# Substitutions in a minibinder against a HEAT repeat protein

The target was a HEAT repeat protein, or possibly one domain of it: MIHVFNYLSSSLGKTDESANISLAKQIVSAEDNEAIKELIQLLQSKNKRIQHDCIKVLYEIGYLSPIMIAAYYLDFITLLTSKDNRLQWGAMTALDAILLLQHEAIFPLLPQLIAIAEQGSVITRDKCIAILIKYLSLEHEDVFPLLHEQLLKCPPNQLPMYAEQALKVVPRQYKTDLSKMLTNRLDGVEKESKKTRIRKVIKKLQE

The starting minibinder was: MSSEWKKLHGWELRIEGNTLYVRFEDGEILPVPFDPRARLTPEEIAQIREQMREIFRRGWRAFRRRRR

Predicted starting complex, target first:
Amino acid sequence: MIHVFNYLSSSLGKTDESANISLAKQIVSAEDNEAIKELIQLLQSKNKRIQHDCIKVLYEIGYLSPIMIAAYYLDFITLLTSKDNRLQWGAMTALDAILLLQHEAIFPLLPQLIAIAEQGSVITRDKCIAILIKYLSLEHEDVFPLLHEQLLKCPPNQLPMYAEQALKVVPRQYKTDLSKMLTNRLDGVEKESKKTRIRKVIKKLQE
Amino acid sequence: MSSEWKKLHGWELRIEGNTLYVRFEDGEILPVPFDPRARLTPEEIAQIREQMREIFRRGWRAFRRRRR
């Protein structure tokens, strides 16, 4: 019998994620790769609650032991095309969790990830930015143009956080371009506290 | 599969079957064949990766040209 199905939060009648998080921990502790195969199969369930549970368990496994789910990156790519926001940002979260293991294979797909994130929820966009940041931390400097475009186009409310993240990884050759773009966007940021955060990034880019 | 062009930084992209099509500002269309489900050699992956790097560089140069 399919063991994972019986322990999902929705199967237990729970309204929170506690059972799904516990299940992820049990699967990792037991190194239960057959449970992971079952979770991947259940992502194709007609029942949205089951799908939501399964992607949650999977990316929680990804946080704990990304090697256990890294082989399924194409299943997460497929799931990104879903119109269901929770499946979409859950899939992006899983890809972010395994990125350091699959960065070579995912690199050609970056234009598709970005196109999805631009039309997606805030969480989907946040995780896509995190992926771009990881590429730069791995010294894939040619990814910076993609990150720059995302910062140029992002909502003003998100800009301080993304600018702070970009500062940590921006290649030296791009620091001036980032500084100029952030300076030009300051007037579009309404809250003074957010402007102060961006000014701090600009100052550090100039040091 | 999407047949519509999506505009990104300095270029557009469209996916049709197993091919990514990139359209640059000068109108040139570059096909980048890939199949994410295919078992590719390390050399084939590296080749596709280099093609994508050049696409990113070319888009950046076009973006910078517009801002001069």

All structures and binding outcomes described here were predicted computationally, not measured.

1. The first variant carried p.His9Leu. Binder His9, in a loop, lay against target Glu149 and formed a backbone hydrogen bond with it. The variant was predicted to perform better against the target than the starting design, and it became the running best. Leu9 kept both interactions and also reached target Pro145 and Leu146, while binder Trp11 lost contact with target Pro111. An aliphatic side chain probably suited this nonpolar patch better than a polar imidazole.

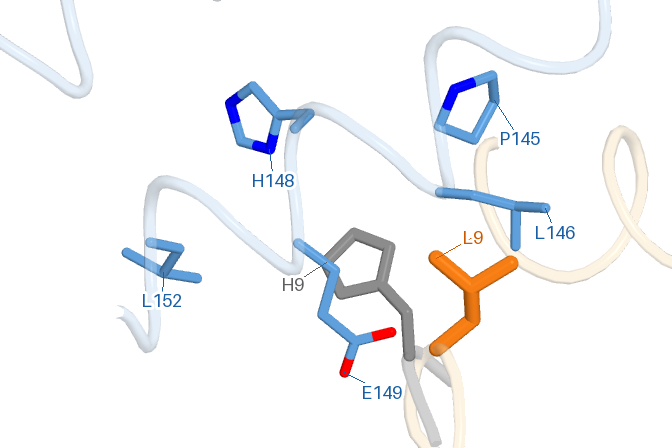
The p.His9Leu site, with the old side chain in gray, the new one in orange, and target Pro145, Leu146, His148, Glu149 and Leu152 in blue. Each close-up shows one of several predicted models, with close polar atoms joined by dashes; only those that persist from model to model count as bonds in the text.

2. The substitution p.Arg37Lys altered a binder loop arginine that only grazed target Leu74 and Thr78. The prediction registered essentially no change from the running best, so Arg37 stayed. Lys37 brushed Leu74 alone. Elsewhere, binder Lys7 gained a backbone hydrogen bond to target Lys153, and binder Leu20 replaced Leu8 and Leu13 against target Pro111. Exchanging positive side chains at so marginal a contact apparently mattered little.

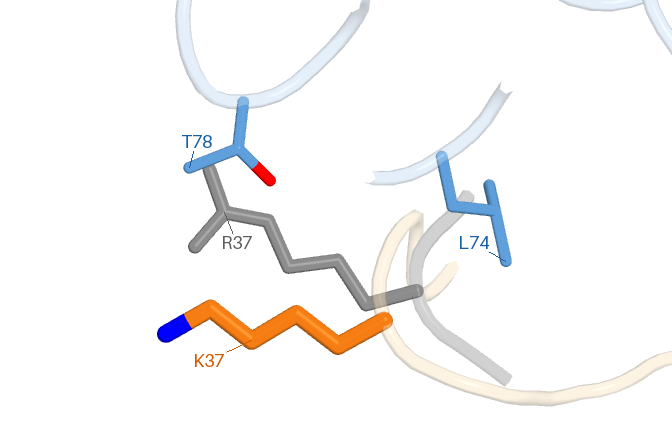
The p.Arg37Lys site beside target Leu74 and Thr78.

3. Next came p.Leu9Met + p.Phe56Gln. Binder Leu9 had touched target Pro145, Leu146 and Glu149, and Phe56, on the binder's helix, had rested on target Phe107, Pro111 and Leu146. By the model's reckoning, this variant was a far weaker binder than the running best, and it was dropped. It could not be placed reliably on the target, leaving its contacts unknown. A polar amide in a hydrophobic cluster was a plausible cause, but the effects of the two substitutions could not be separated.

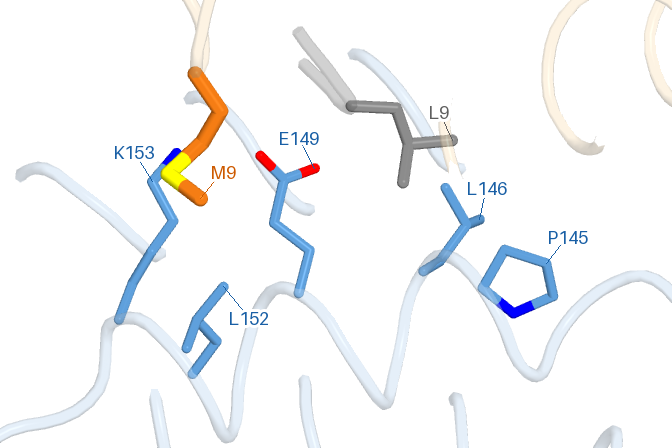
The p.Leu9Met site, with the variant laid onto the earlier design's pose, near target Pro145, Leu146, Glu149, Leu152 and Lys153.

4. In p.Arg57Ala, alanine replaced an arginine of the binder's helix that lay against target Asp142 and formed a salt bridge with it. With this modification, predicted affinity fell below that of the running best, and Arg57 was retained. Ala57 made no consistent contact with the target. A methyl group has neither the reach nor the charge to engage the carboxylate, which probably explained the decline.

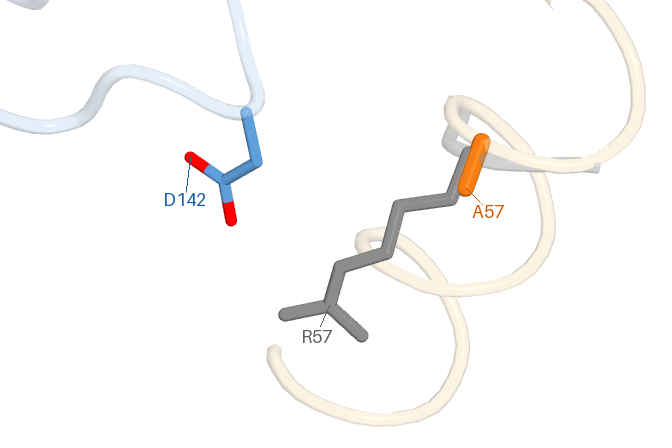
The p.Arg57Ala site with target Asp142.

5. The substitution p.Leu9Tyr put an aromatic ring in the binder loop where leucine contacted target Pro145, Leu146 and Glu149. It was predicted to leave a poorer binder than the running best and was not kept. Tyr9 still touched Pro145 and Glu149 and added a hydrogen bond to the Pro145 backbone, but it lost the Leu146 contact and the backbone hydrogen bond to Glu149. The new bond seemingly did not compensate for leucine's closer fit.

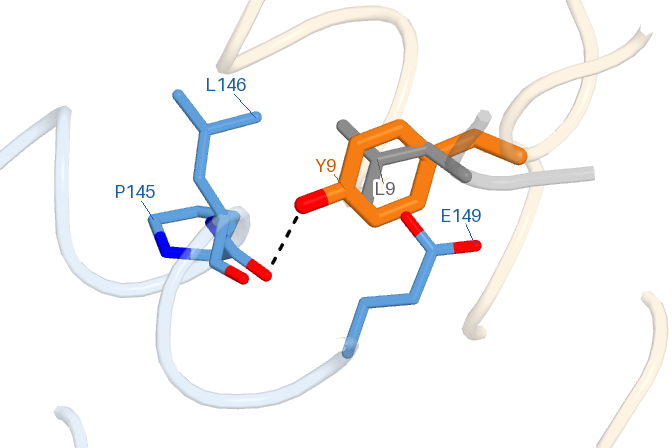
The p.Leu9Tyr site with target Pro145, Leu146 and Glu149.

6. Near the end of the binder's helix, p.Arg67Lys replaced an arginine that touched target Lys180, bringing two positive charges together. Computed affinity showed no real departure from the running best, which remained in place. Lys67 had no persistent target contact, while binder Met1 gained one with target Gln112. Any relief of repulsion may have been offset by lost packing, or the position may simply have contributed little.

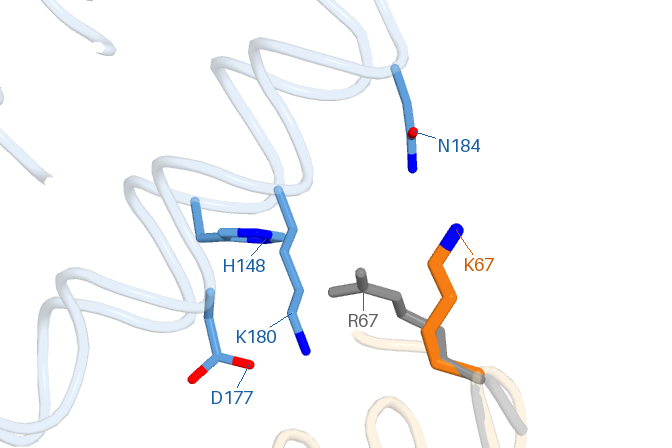
The p.Arg67Lys site with target His148, Asp177, Lys180 and Asn184.

7. With p.Phe56Leu, a smaller hydrophobic side chain replaced the binder ring seated on target Phe107, Pro111 and Leu146. Against the target, the variant was predicted to perform worse than the running best, so Phe56 stayed. Leu56 touched target Asp142 and Leu146 but no longer reached Phe107 or Pro111, and binder Leu9 lost its own contact with Leu146. Hydrophobicity alone appeared insufficient, probably because spanning this patch required the breadth of the ring.

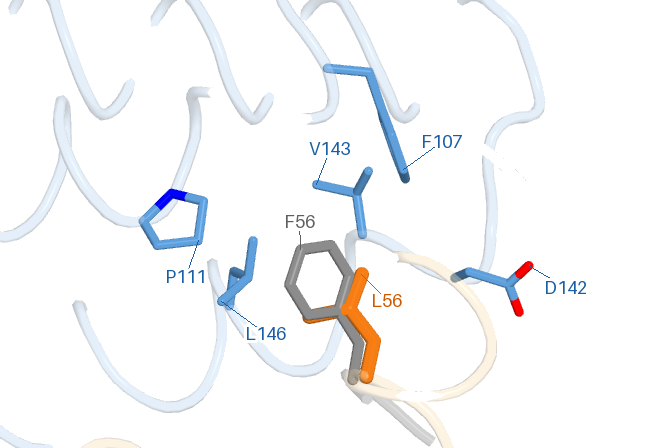
The p.Phe56Leu site among target Phe107, Pro111, Asp142, Val143 and Leu146.

8. The substitution p.Arg64His changed an arginine on the binder's helix that leaned on target Asp177 and made a salt bridge to it. The prediction marked a regression from the running best, and the variant was set aside. His64 made only a hydrogen bond to Asp177. Histidine is shorter and mostly uncharged at neutral pH, so it was probably a weak substitute for the ion pair.

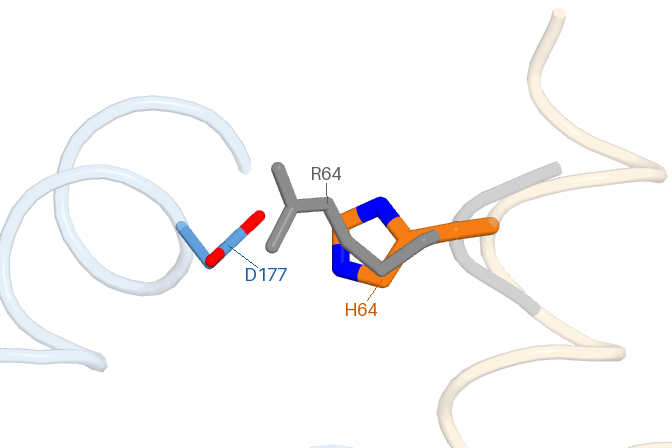
The p.Arg64His site with target Asp177.

9. On the binder's first strand, p.Lys6Phe replaced a lysine that just skimmed target Ala115. The model judged the variant a stronger binder than the running best, and it was carried forward. Phe6 settled against both Ala115 and target Pro111. These nonpolar residues offer little to a charged amine, and the ring likely turned a glancing contact into useful buried surface.

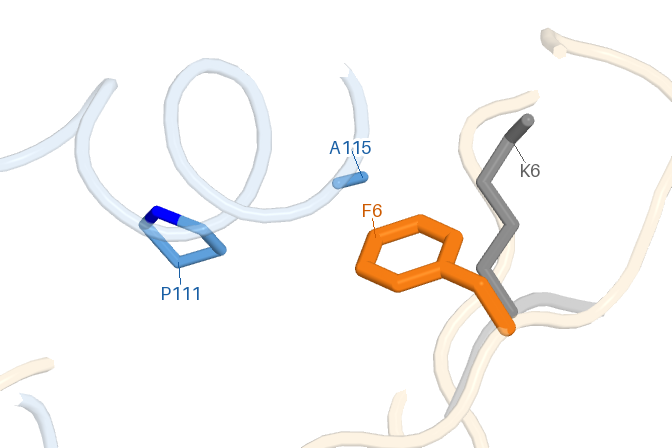
The p.Lys6Phe site with target Pro111 and Ala115.

10. The following variant carried p.Arg37Tyr. In the running best, binder Arg37 now formed hydrogen bonds with target Thr78 and the backbone of target Leu74. With tyrosine there, predicted affinity held roughly steady, and the running best was unchanged. Tyr37 made only faint contact with target Leu74, Thr78 and Thr81. Together with the lysine variant, this suggested that the arginine's hydrogen bonds added little, as is common where water can compete for them.

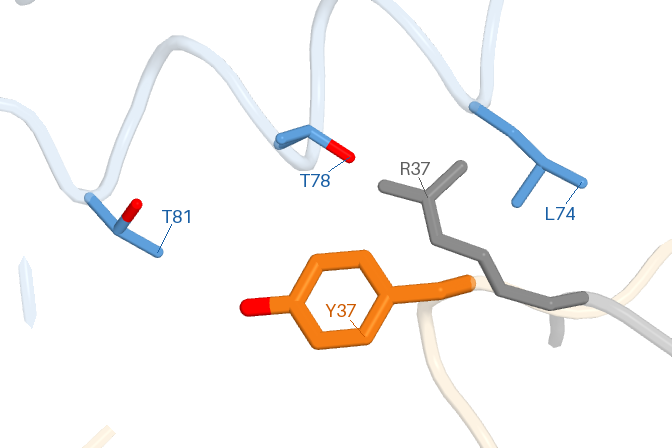
The p.Arg37Tyr site with target Leu74, Thr78 and Thr81.

11. The substitution p.Leu9Tyr recurred, now alongside Phe6, with binder Leu9 still lying against target Pro145, Leu146 and Glu149. Relative to the running best, it was predicted to give a far poorer binder and was discarded. Tyr9 kept Pro145 and Glu149, including the backbone hydrogen bond to the latter, but again missed Leu146. Binder Phe6 lost target Pro111 and binder Arg49 lost target Pro108, while binder Ile45 gained target Ala105. Both tyrosine variants and the original histidine lacked the Leu146 contact, making it a likely source of leucine's advantage.

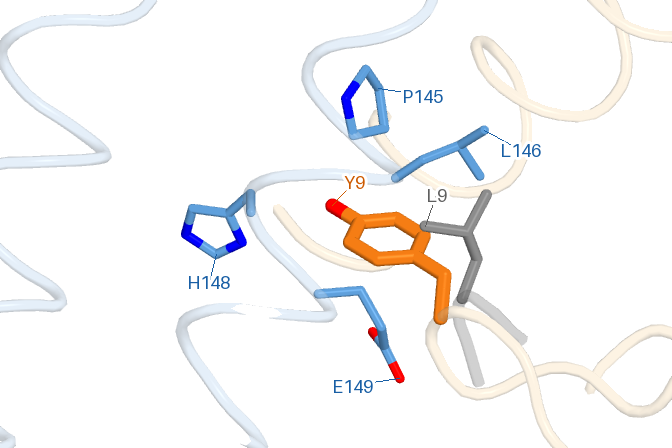
The p.Leu9Tyr site with target Pro145, Leu146, His148 and Glu149.

12. In p.Trp60Tyr, the affected tryptophan of the binder's helix lay across target Pro145, His148, Tyr174 and Asp177. Computed affinity showed a steep decline from the running best, and Trp60 was retained. No trustworthy bound arrangement emerged, so the contacts of Tyr60 could not be read. The large indole may have filled a space that tyrosine's single ring could not.

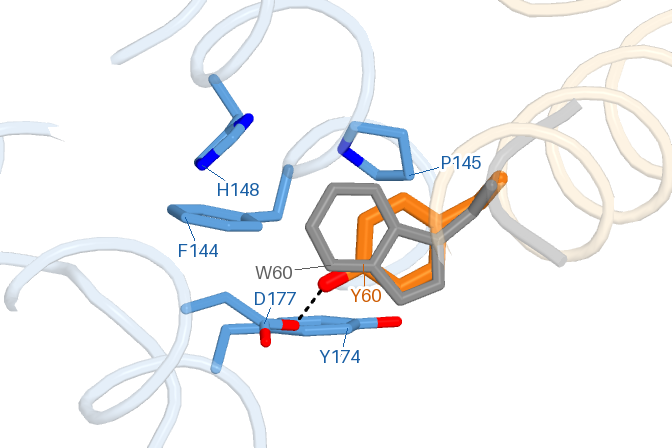
The p.Trp60Tyr site with target Phe144, Pro145, His148, Tyr174 and Asp177.

13. The substitution p.Pro36Ile replaced a binder loop proline in contact with target Leu109. The variant was predicted to perform far worse against the target than the running best and went no further. Its position on the target was too uncertain for contacts to explain the result. Proline restricts the backbone, so one possibility was that it held the loop in a shape that isoleucine did not maintain.

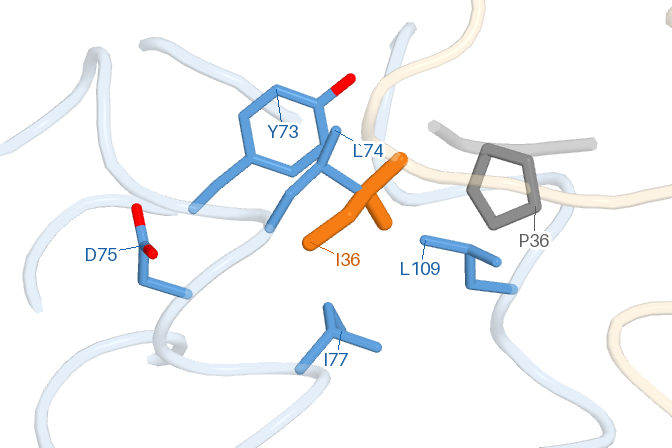
The p.Pro36Ile site, with the variant laid onto the earlier design's pose, near target Tyr73, Leu74, Asp75, Ile77 and Leu109.

14. In the same binder loop, p.Phe34Tyr added a hydroxyl to a ring resting on target Pro108 and Leu109. The prediction registered a large improvement on the running best, and the variant took its place. Tyr34 preserved both contacts and added a hydrogen bond to the backbone of target Ala105. The gain probably arose because the ring already held the hydroxyl near a partner, so the bond came without sacrificing packing.

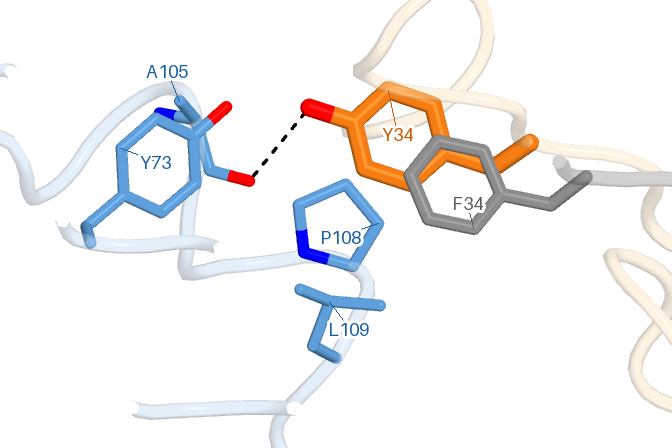
The p.Phe34Tyr site with target Tyr73, Ala105, Pro108 and Leu109.

15. The pair p.Ile45Met + p.Phe63Tyr altered the binder's helix, where Ile45 lightly touched target Glu104 and Phe63 lay against target His148. In the model's estimation, the variant was a stronger binder than the running best, and both substitutions were kept. Met45 brushed target Glu104 and Ala105, and Tyr63 stayed on His148. Binder Trp60 gained contact with target Phe144, while binder Leu9 and Arg49 lost their packing against target Glu149 and Pro108, respectively. These small shifts did not clearly explain the gain, and neither substitution could be credited alone.

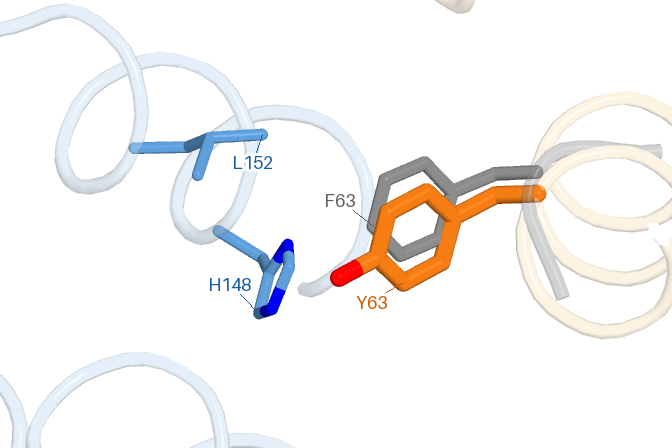
The p.Phe63Tyr site with target His148 and Leu152.

16. On the binder's second strand, p.Trp11His replaced a tryptophan that by then had no consistent target contact. Predicted affinity showed no appreciable departure from the running best, so Trp11 stayed. His11 likewise made no lasting contact. Binder Leu9 and Arg49 regained their packing against target Glu149 and Pro108, and binder Leu20 lost target Pro111. The position probably tolerated the change because it lay outside the interface.

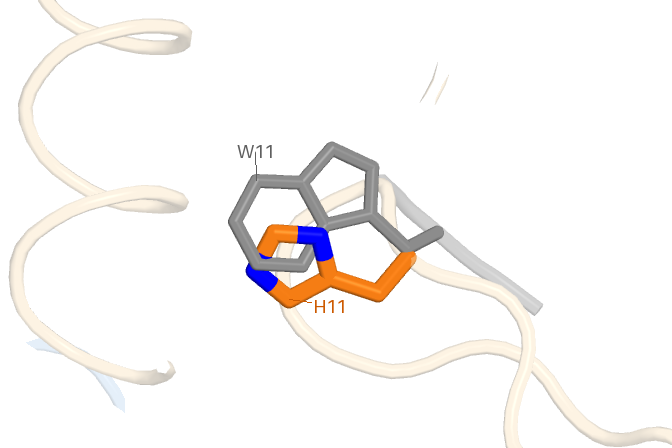
The p.Trp11His site, with no target residue close enough to be drawn.

The overall best was variant 15, which carried p.Lys6Phe + p.His9Leu + p.Phe34Tyr + p.Ile45Met + p.Phe63Tyr. It was predicted to bind far better than the starting design, with a confidently modelled interface.

Its sequence was: MSSEWFKLLGWELRIEGNTLYVRFEDGEILPVPYDPRARLTPEEMAQIREQMREIFRRGWRAYRRRRR

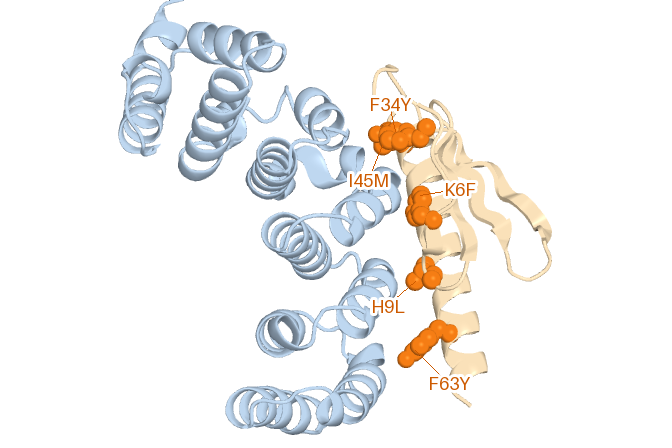
The whole final complex, with the target in pale blue, the binder in pale orange and the side chains that differ from the start as orange spheres.

For this target, the predictions favored broad hydrophobic coverage supported by well-placed polar contacts. On the binder, they favored phenylalanine at position 6 over target Pro111 and Ala115, leucine at 9 against target Pro145 and Leu146, and phenylalanine at 56 across target Phe107, Pro111 and Leu146. They also preferred tryptophan at 60, beside target His148 and Tyr174, and proline at 36. Tyrosine at 34, combining packing with a hydrogen bond to the target's Ala105 backbone, gave the largest predicted gain. Arginines at binder positions 57 and 64 suited target Asp142 and Asp177. Binder Met45 and Tyr63 were supported only as a pair, and other contacting binder residues, such as Leu8, Arg49 and Met52, went untested.

The predictions disfavored shrinking the binder's aromatic side chains at 56 and 60, placing tyrosine at 9 or isoleucine at 36, and giving up the salt bridges at 57 and 64. The substitutions tried at binder positions 11, 37 and 67 made little predicted difference.